# Substitutions in a minibinder against a nitrogen regulatory protein

The target is a nitrogen regulatory protein from Pseudomonadota, or possibly one domain of it.

Target sequence: MSGLSDLIAPEAILPRLLVTSRRQALQIVAETLAKSAGVDPRAAFDAVLIRERLSGTGMGEGVAIPHGPVPGVTRPVGAFARLEPAQDFEALDGRPADLVFMLFAPPDRGADHLKALARVSRFLRRADMREKLRASRGADDLAALIASAERAPGA

Starting binder, the first template: MLTEEEKERKIIIFKNAKKLLISNIGDPTEDSLKFMREFVKDFLEDIGDEELINEAIKEVEKFFDKRR

Folding the sequences together gives this model.
Amino acid sequence: MSGLSDLIAPEAILPRLLVTSRRQALQIVAETLAKSAGVDPRAAFDAVLIRERLSGTGMGEGVAIPHGPVPGVTRPVGAFARLEPAQDFEALDGRPADLVFMLFAPPDRGADHLKALARVSRFLRRADMREKLRASRGADDLAALIASAERAPGA
Amino acid sequence: MLTEEEKERKIIIFKNAKKLLISNIGDPTEDSLKFMREFVKDFLEDIGDEELINEAIKEVEKFFDKRR
Repeated sequence: MSGLSDLIAPEAILPRLLVTSRRQALQIVAETLAKSAGVDPRAAFDAVLIRERLSGTGMGEGVAIPHGPVPGVTRPVGAFARLEPAQDFEALDGRPADLVFMLFAPPDRGADHLKALARVSRFLRRADMREKLRASRGADDLAALIASAERAPGA
Repeated sequence: MLTEEEKERKIIIFKNAKKLLISNIGDPTEDSLKFMREFVKDFLEDIGDEELINEAIKEVEKFFDKRR
């Protein structure tokens, strides 16, 4: 499989999410993804929030990957949001995140979760991809980028 | 062609990504260790710093040894 097409839920792409806190960002994105995935929105938000409270999920360069084991999820699935303004996800470079890729995983399949997290990390480590995600006009363009994520020269 | 600033940013991203993956390793199996070694090599391949890769792999191996 190329790109992240098997991970991304197109209905859970939020191209301009106005938030006032990290907690609000987590709540809105988790509930949106949960509805798309057919799982309990409250349980999904709780699972992601509990994980985030242990340590922040910022990757640096304005990126965060909040995640958690969500009851009812049978395969890893994800949502993407651009936050306005960026929120502090405790990245080592101190930069608040405006690009959020949230990932739900089955509670009993740790290996699948690890592999999905690595795939998302590889996707978002690319400076050219972060630039394209920030420049995209809306949800359709974002979905196409994430689904087809081609290797950039020098990646 | 990486500037020193670009290299430093890639290292920070790697450190955050490694931390996220390590916190999600359930049972420390040979398969997960092999996966983490490959992750380190692949994630850092474009930096061209063999010593950095070797040090990162040793850190992953120490993590697995402590949990056995």

All structures and binding effects here are model predictions, and experiments might show something different.

## F39A

Q: What does F39A, in the binder's second helix, do to predicted binding?

A: It becomes much weaker. Binder F39 rests against target A118, whereas alanine makes no lasting contact with the target. That is a small contact for so large an effect, so the ring may also brace the binder's own helices. The template keeps F39.

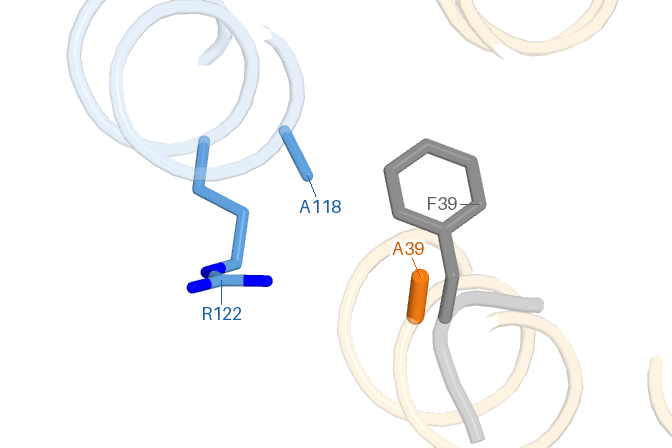
F39A beside target A118 and R122, with the old side chain in gray, the new one in orange and target residues in blue. These views use one predicted model apiece and draw its polar contacts as dashes; the description keeps to bonds found in a majority of the models.

## I13K/A17Q

Q: How does the binder fare with I13K/A17Q in its first helix?

A: Predicted binding is much weaker, and the variant is dropped. In the template, binder I13 lies against target E61 and R125, while binder A17 grazes target S121. The variant cannot be placed reliably on the target, so its contacts are unknown. Long polar side chains may be hard to bury here, but neither substitution can be blamed individually.

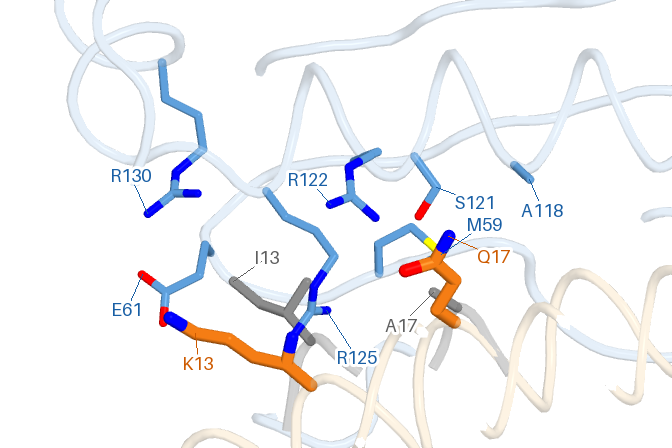
I13K/A17Q with target M59, E61, A118, S121, R122, R125 and R130.

## F35Q

Q: What follows from F35Q in the second helix?

A: The variant is predicted to bind more weakly. The ring of binder F35 covers target L114, K115 and A118. Glutamine still reaches L114 and forms a hydrogen bond to the K115 backbone, but loses A118. The new bond apparently does not repay the lost nonpolar packing, and F35 stays.

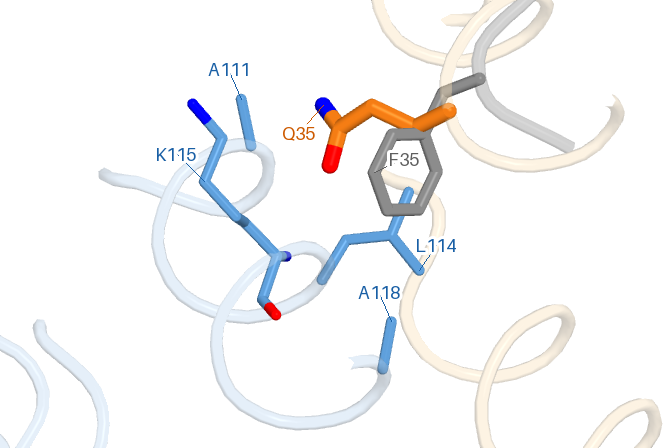
F35Q with target A111, L114, K115 and A118.

## L20R/F43Y

Q: L20R/F43Y alters both the first and second helices. What is the result?

A: Much weaker predicted binding leaves the template as it is. Binder L20 normally sits against target T57 and I65, and binder F43 against target S121, R122 and R125. No reliable arrangement of the variant complex emerges. Burying a charge at position 20 is a plausible cost, though the tyrosine hydroxyl could also contribute.

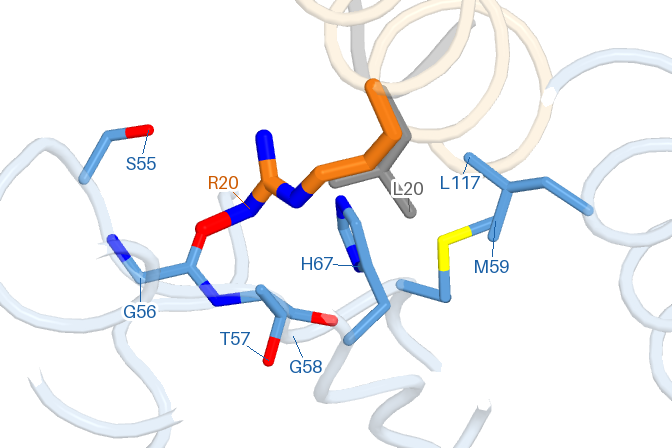
L20R with target S55, G56, T57, G58, M59, H67 and L117.

## I13W/D46E

Q: How does I13W in the first helix, paired with D46E in the second, compare with the template?

A: Predicted binding is stronger. Binder I13 touches only target E61 and R125. Tryptophan keeps these, adds M59, G60, V63, S121 and L124, and hydrogen-bonds to the side chain and backbone of S121. Meanwhile, binder D46 gives up its salt bridge to target R125 on becoming glutamate.

The broad indole ring, with its hydrogen-bond donor, is the likelier source of the gain, although this pair alone cannot establish that. The variant becomes the template, carrying both substitutions forward.

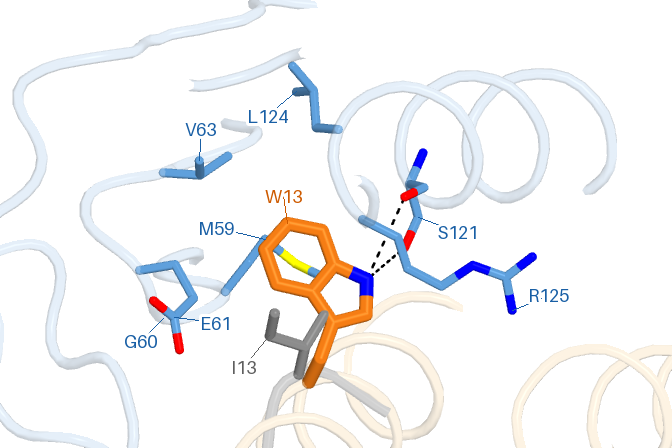
I13W with target M59, G60, E61, V63, S121, L124 and R125.

## W13S

Q: What happens when W13S puts serine at the same first-helix position?

A: The modelled binding is far weaker. Serine merely brushes target M59, giving up tryptophan's broad packing and its hydrogen bonds to target S121. Binder F43 also loses its packing against target S121 and R122. This single substitution supports the view that W13 anchors the interface, and the template retains it.

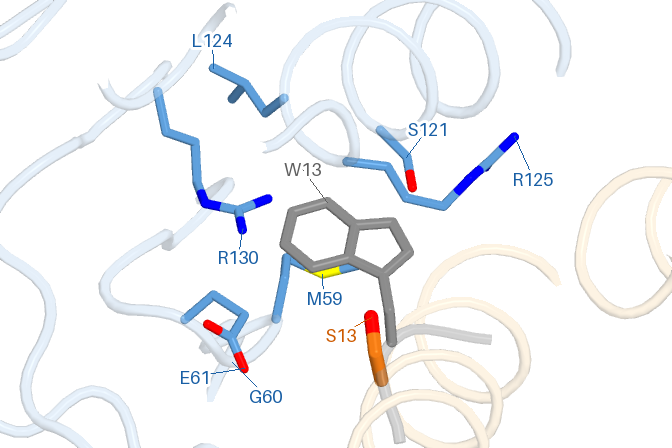
W13S with target M59, G60, E61, S121, L124, R125 and R130.

## N24W

Q: What is the effect of N24W, at the end of the first helix?

A: Predicted binding weakens, so N24 remains. Binder N24 hydrogen-bonds to target H67 and H113. Tryptophan spreads over more of the target, including G68, P69, A105 and R109, and its backbone bonds to R109, but the bonds to the histidines disappear. A compact polar fit seems to be worth more here than extra covered surface.

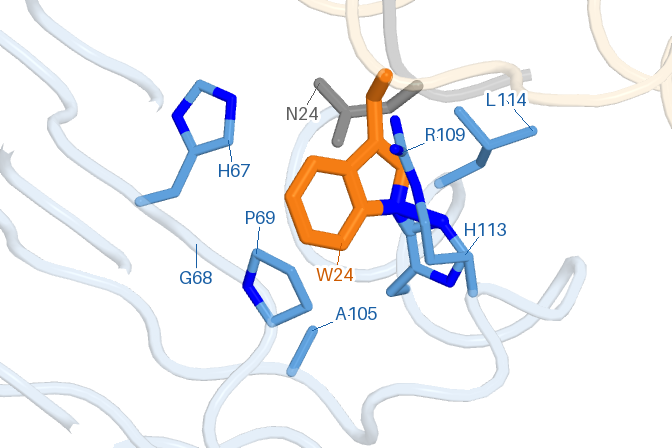
N24W with target H67, G68, P69, A105, R109, H113 and L114.

## D42W

Q: How does the second helix respond to D42W?

A: The prediction is much weaker binding. In this template, binder D42 forms salt bridges with target R122 and R125. Tryptophan leans on target A118, R122 and P153 but offers the arginines no negative charge, which probably explains the loss. D42 is kept.

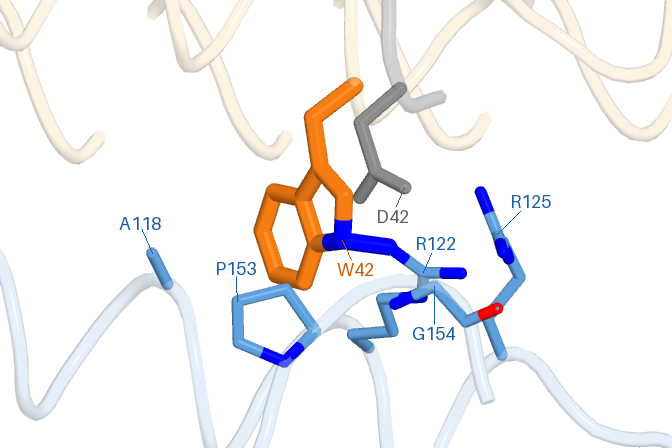
D42W with target A118, R122, R125, P153 and G154.

## E46D

Q: E46D restores the starting residue at this second-helix position. What changes?

A: Predicted binding is about the same. Neither acid holds a steady target contact in this comparison. Since undoing D46E costs nothing evident, the earlier gain from I13W/D46E can be assigned to the tryptophan. The template continues with E46.

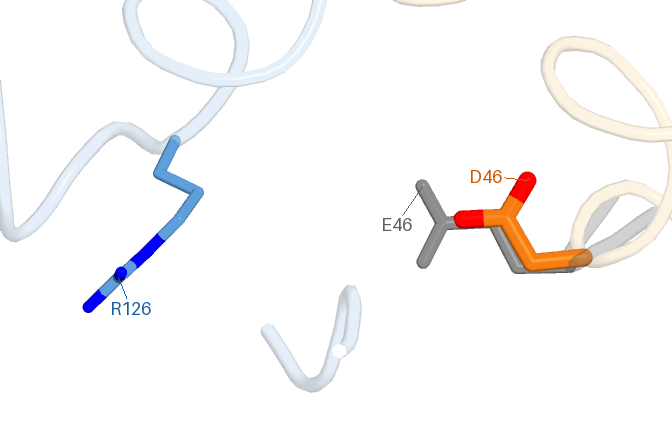
E46D with target R126.

## W13M/N16I

Q: Where does W13M/N16I, in the first helix, leave the binder?

A: Its predicted binding is much weaker, and neither substitution is adopted. Methionine keeps contact with target M59, E61 and R125 but loses G60, V63, S121 and L124. Isoleucine sits against target G58, M59 and L92, without the hydrogen bond from binder N16 to the M59 backbone. Given W13S, losing the indole is the likely cause, though a cost from isoleucine cannot be excluded.

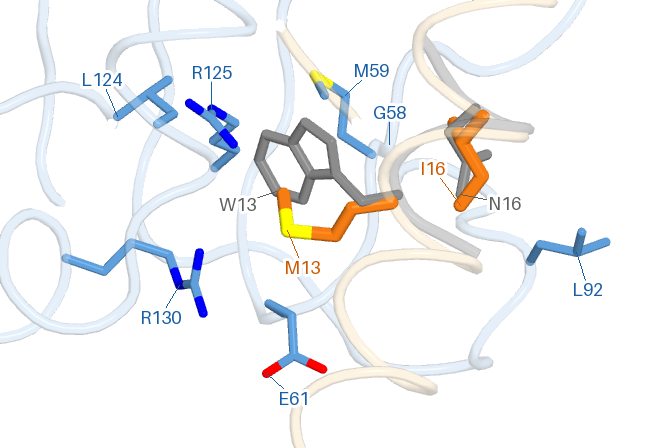
W13M/N16I with target G58, M59, E61, L92, L124, R125 and R130.

## N16A

Q: What does N16A, in the first helix, do by itself?

A: It strengthens predicted binding. Binder N16 touches target M59 and L92 and hydrogen-bonds to the M59 backbone, while alanine keeps only the packing against M59. These contacts do not explain the gain. Alanine may help by favoring the helix, or by avoiding the cost of stripping water from an amide. N16A joins I13W/D46E in the template.

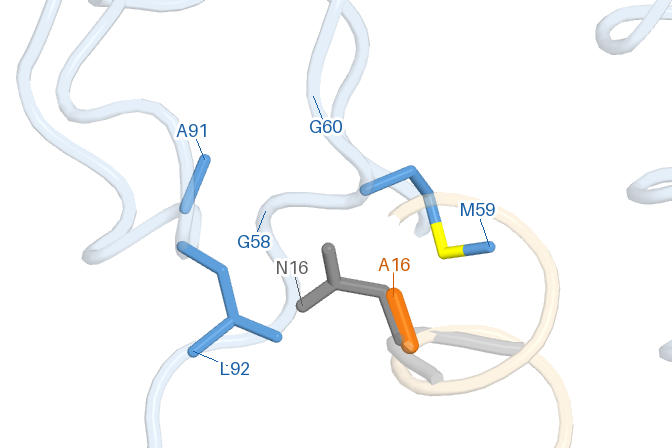
N16A with target G58, M59, G60, A91 and L92.

## F35D

Q: How does this template take F35D in the second helix?

A: Binding is predicted to be weaker. Where binder F35 covers target L114, K115 and A118, aspartate only skims K115 and forms no salt bridge with it. As with glutamine, a polar group seems a poor replacement for a ring on this largely nonpolar patch. The variant is set aside.

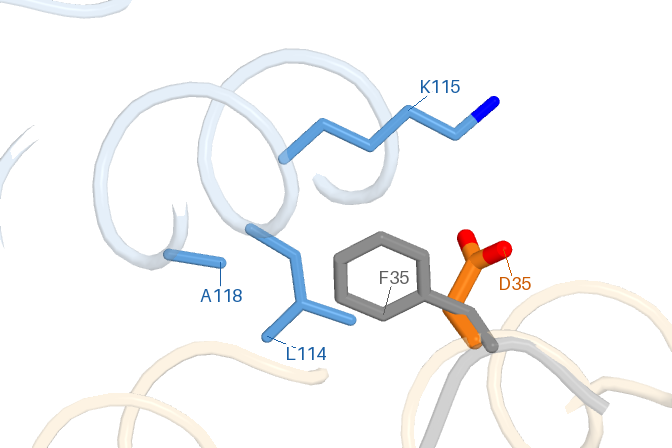
F35D with target L114, K115 and A118.

## F43M

Q: What comes of F43M in the second helix?

A: Predicted binding is essentially unchanged. Binder F43 lies across target S121, R122 and R125. Methionine contacts only R125, adding a hydrogen bond from its own backbone, while binder F39 regains contact with target A118. These shifts may offset one another. The template keeps F43.

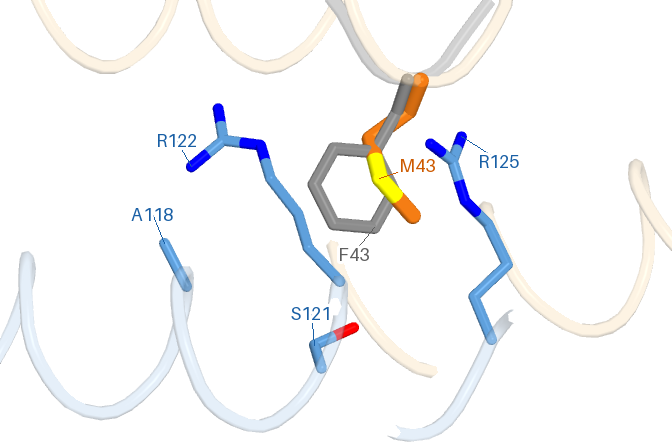
F43M with target A118, S121, R122 and R125.

## L20M

Q: How does L20M, in the first helix, compare?

A: The variant is about level with the template in predicted binding. Both side chains contact target I65 and H67, and methionine trades T57 for M59 and L117. Elsewhere, binder W13 loses its bond to the target S121 backbone, while binder E46 gains a salt bridge to target R125. The site appears to accept either nonpolar side chain, and L20 stays.

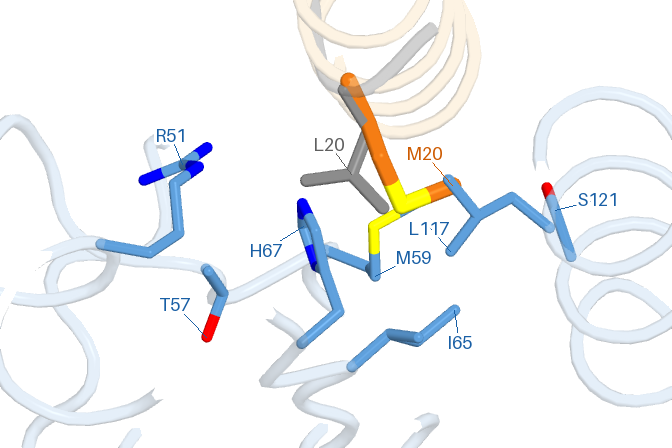
L20M with target R51, T57, M59, I65, H67, L117 and S121.

## K10N/I11V

Q: What is the outcome of K10N/I11V, earlier in the first helix?

A: Predicted binding is far weaker, and the pair is discarded. Neither original residue has a lasting target contact, nor does valine, while asparagine gains a hydrogen bond to target R125. However, binder D42 loses its salt bridge to target R122, and binder F43 loses target S121 and R122. An indirect disturbance of the second helix may be responsible, arising from either substitution or both.

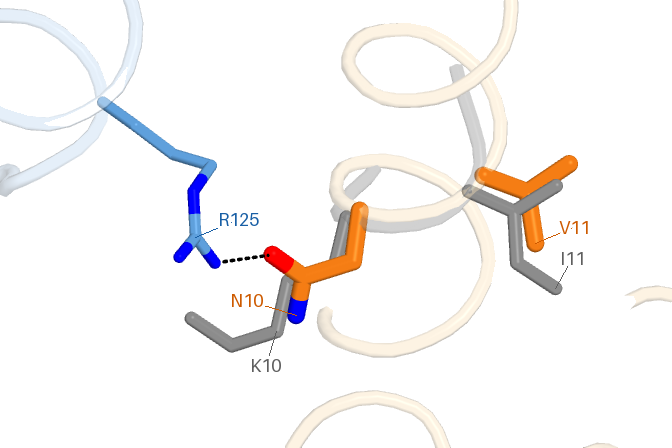
K10N/I11V with target R125.

## A17L/E46D

Q: What happens with A17L in the first helix and E46D in the second?

A: The pair makes predicted binding much weaker and is not retained. Binder A17 grazes target M59 and S121, whereas leucine packs against them. Position 46 loses only a glancing contact with target R125.

Since E46D alone is neutral in the earlier template, leucine is the likely cause. It may wedge the surfaces apart: binder W13 loses its bond to the target S121 backbone, and binder L20 and L21 lose target I65 and A118, respectively.

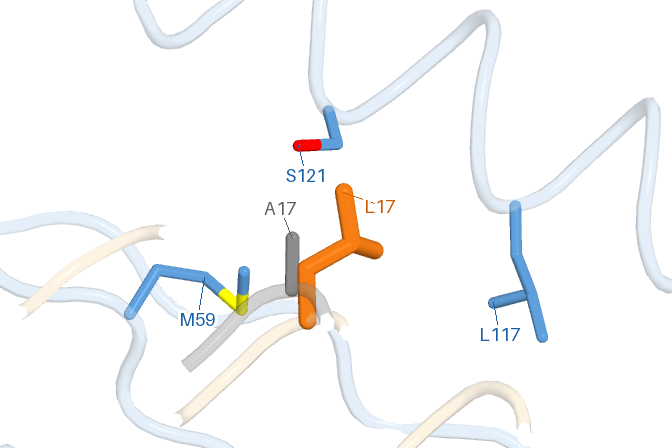
A17L with target M59, L117 and S121.

## S23D/K66E

Q: S23D/K66E puts acids in the first and third helices. How does it fare?

A: There is no clear change in predicted binding. Aspartate turns binder S23's faint contact with target R51 into a salt bridge, while position 66 has no steady target contact with either residue. The cost of removing water from the charges may cancel the bridge's benefit, or K66E may mask it. The template is unchanged.

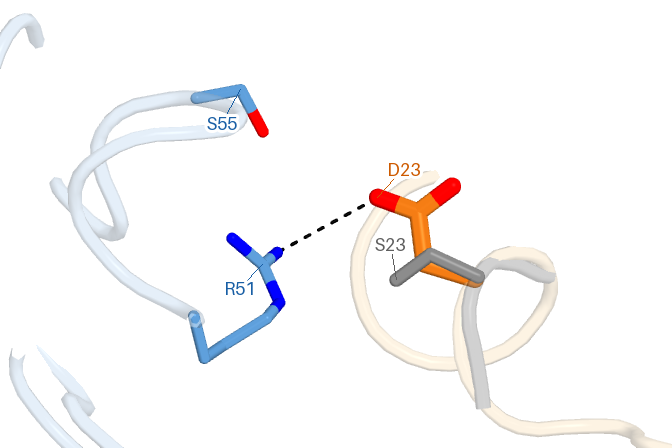
S23D with target R51 and S55.

## E38D/F43M

Q: What does E38D/F43M do in the second helix?

A: Predicted binding stays about where it is, and so does the template. Neither acid at binder position 38 engages the target steadily. Binder M43 again gives up target S121 and R122 while packing against R125 and bonding to it through its own backbone. The resemblance to F43M alone suggests that E38D has little effect.

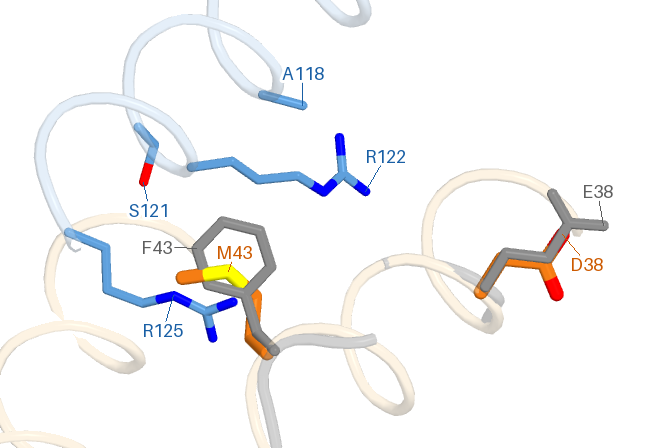
E38D/F43M with target A118, S121, R122 and R125.

## I13W/N16A/D46E and what the target wants

The best design overall carries I13W/N16A/D46E. Its predicted binding is stronger than that of the starting binder, and its interface is modelled with confidence.

Final sequence: MLTEEEKERKIIWFKAAKKLLISNIGDPTEDSLKFMREFVKDFLEEIGDEELINEAIKEVEKFFDKRR

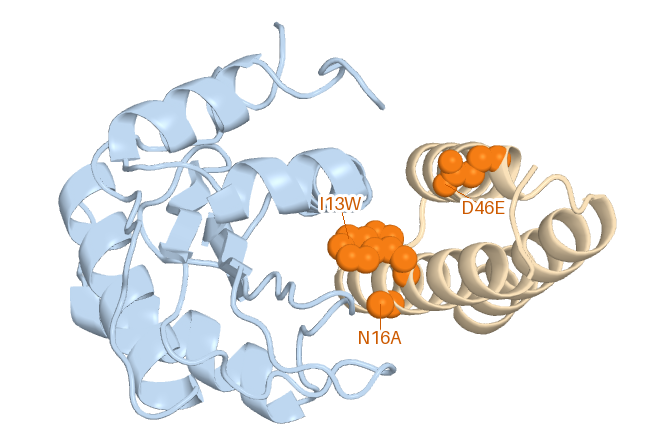
The final complex, with the target in pale blue, the binder in pale orange and the side chains of I13W/N16A/D46E as orange spheres.

On the binder's first helix, the predictions favor tryptophan at 13, spanning the target's M59–V63 loop and S121–R125 helical segment. Nearby they favor small side chains, with alanine at 16 and probably at 17. Position 20 accepts nonpolar leucine or methionine against target I65 and H67, while 24 is better served by asparagine bonding to target H67 and H113 than by tryptophan. Binder R9, I12, L21 and I25 also contact the target, but their alternatives are untested.

On the second helix, the predictions favor phenylalanine at 35 and 39 and an acid at 42 facing target R122. Position 43 accepts phenylalanine or methionine, and either acid serves at 38 and 46.

The predictions argue against shrinking binder W13 or F39, making 35 polar, or replacing the polar partners at 24 and 42 with bulky rings. Less certainly, because the evidence comes from paired substitutions, they disfavor bulk at 17, charge at 20 and changes at 10 and 11. Throughout, they favor a side chain that fits its site and preserves its neighbors' contacts over one that simply adds a bond or covers more surface.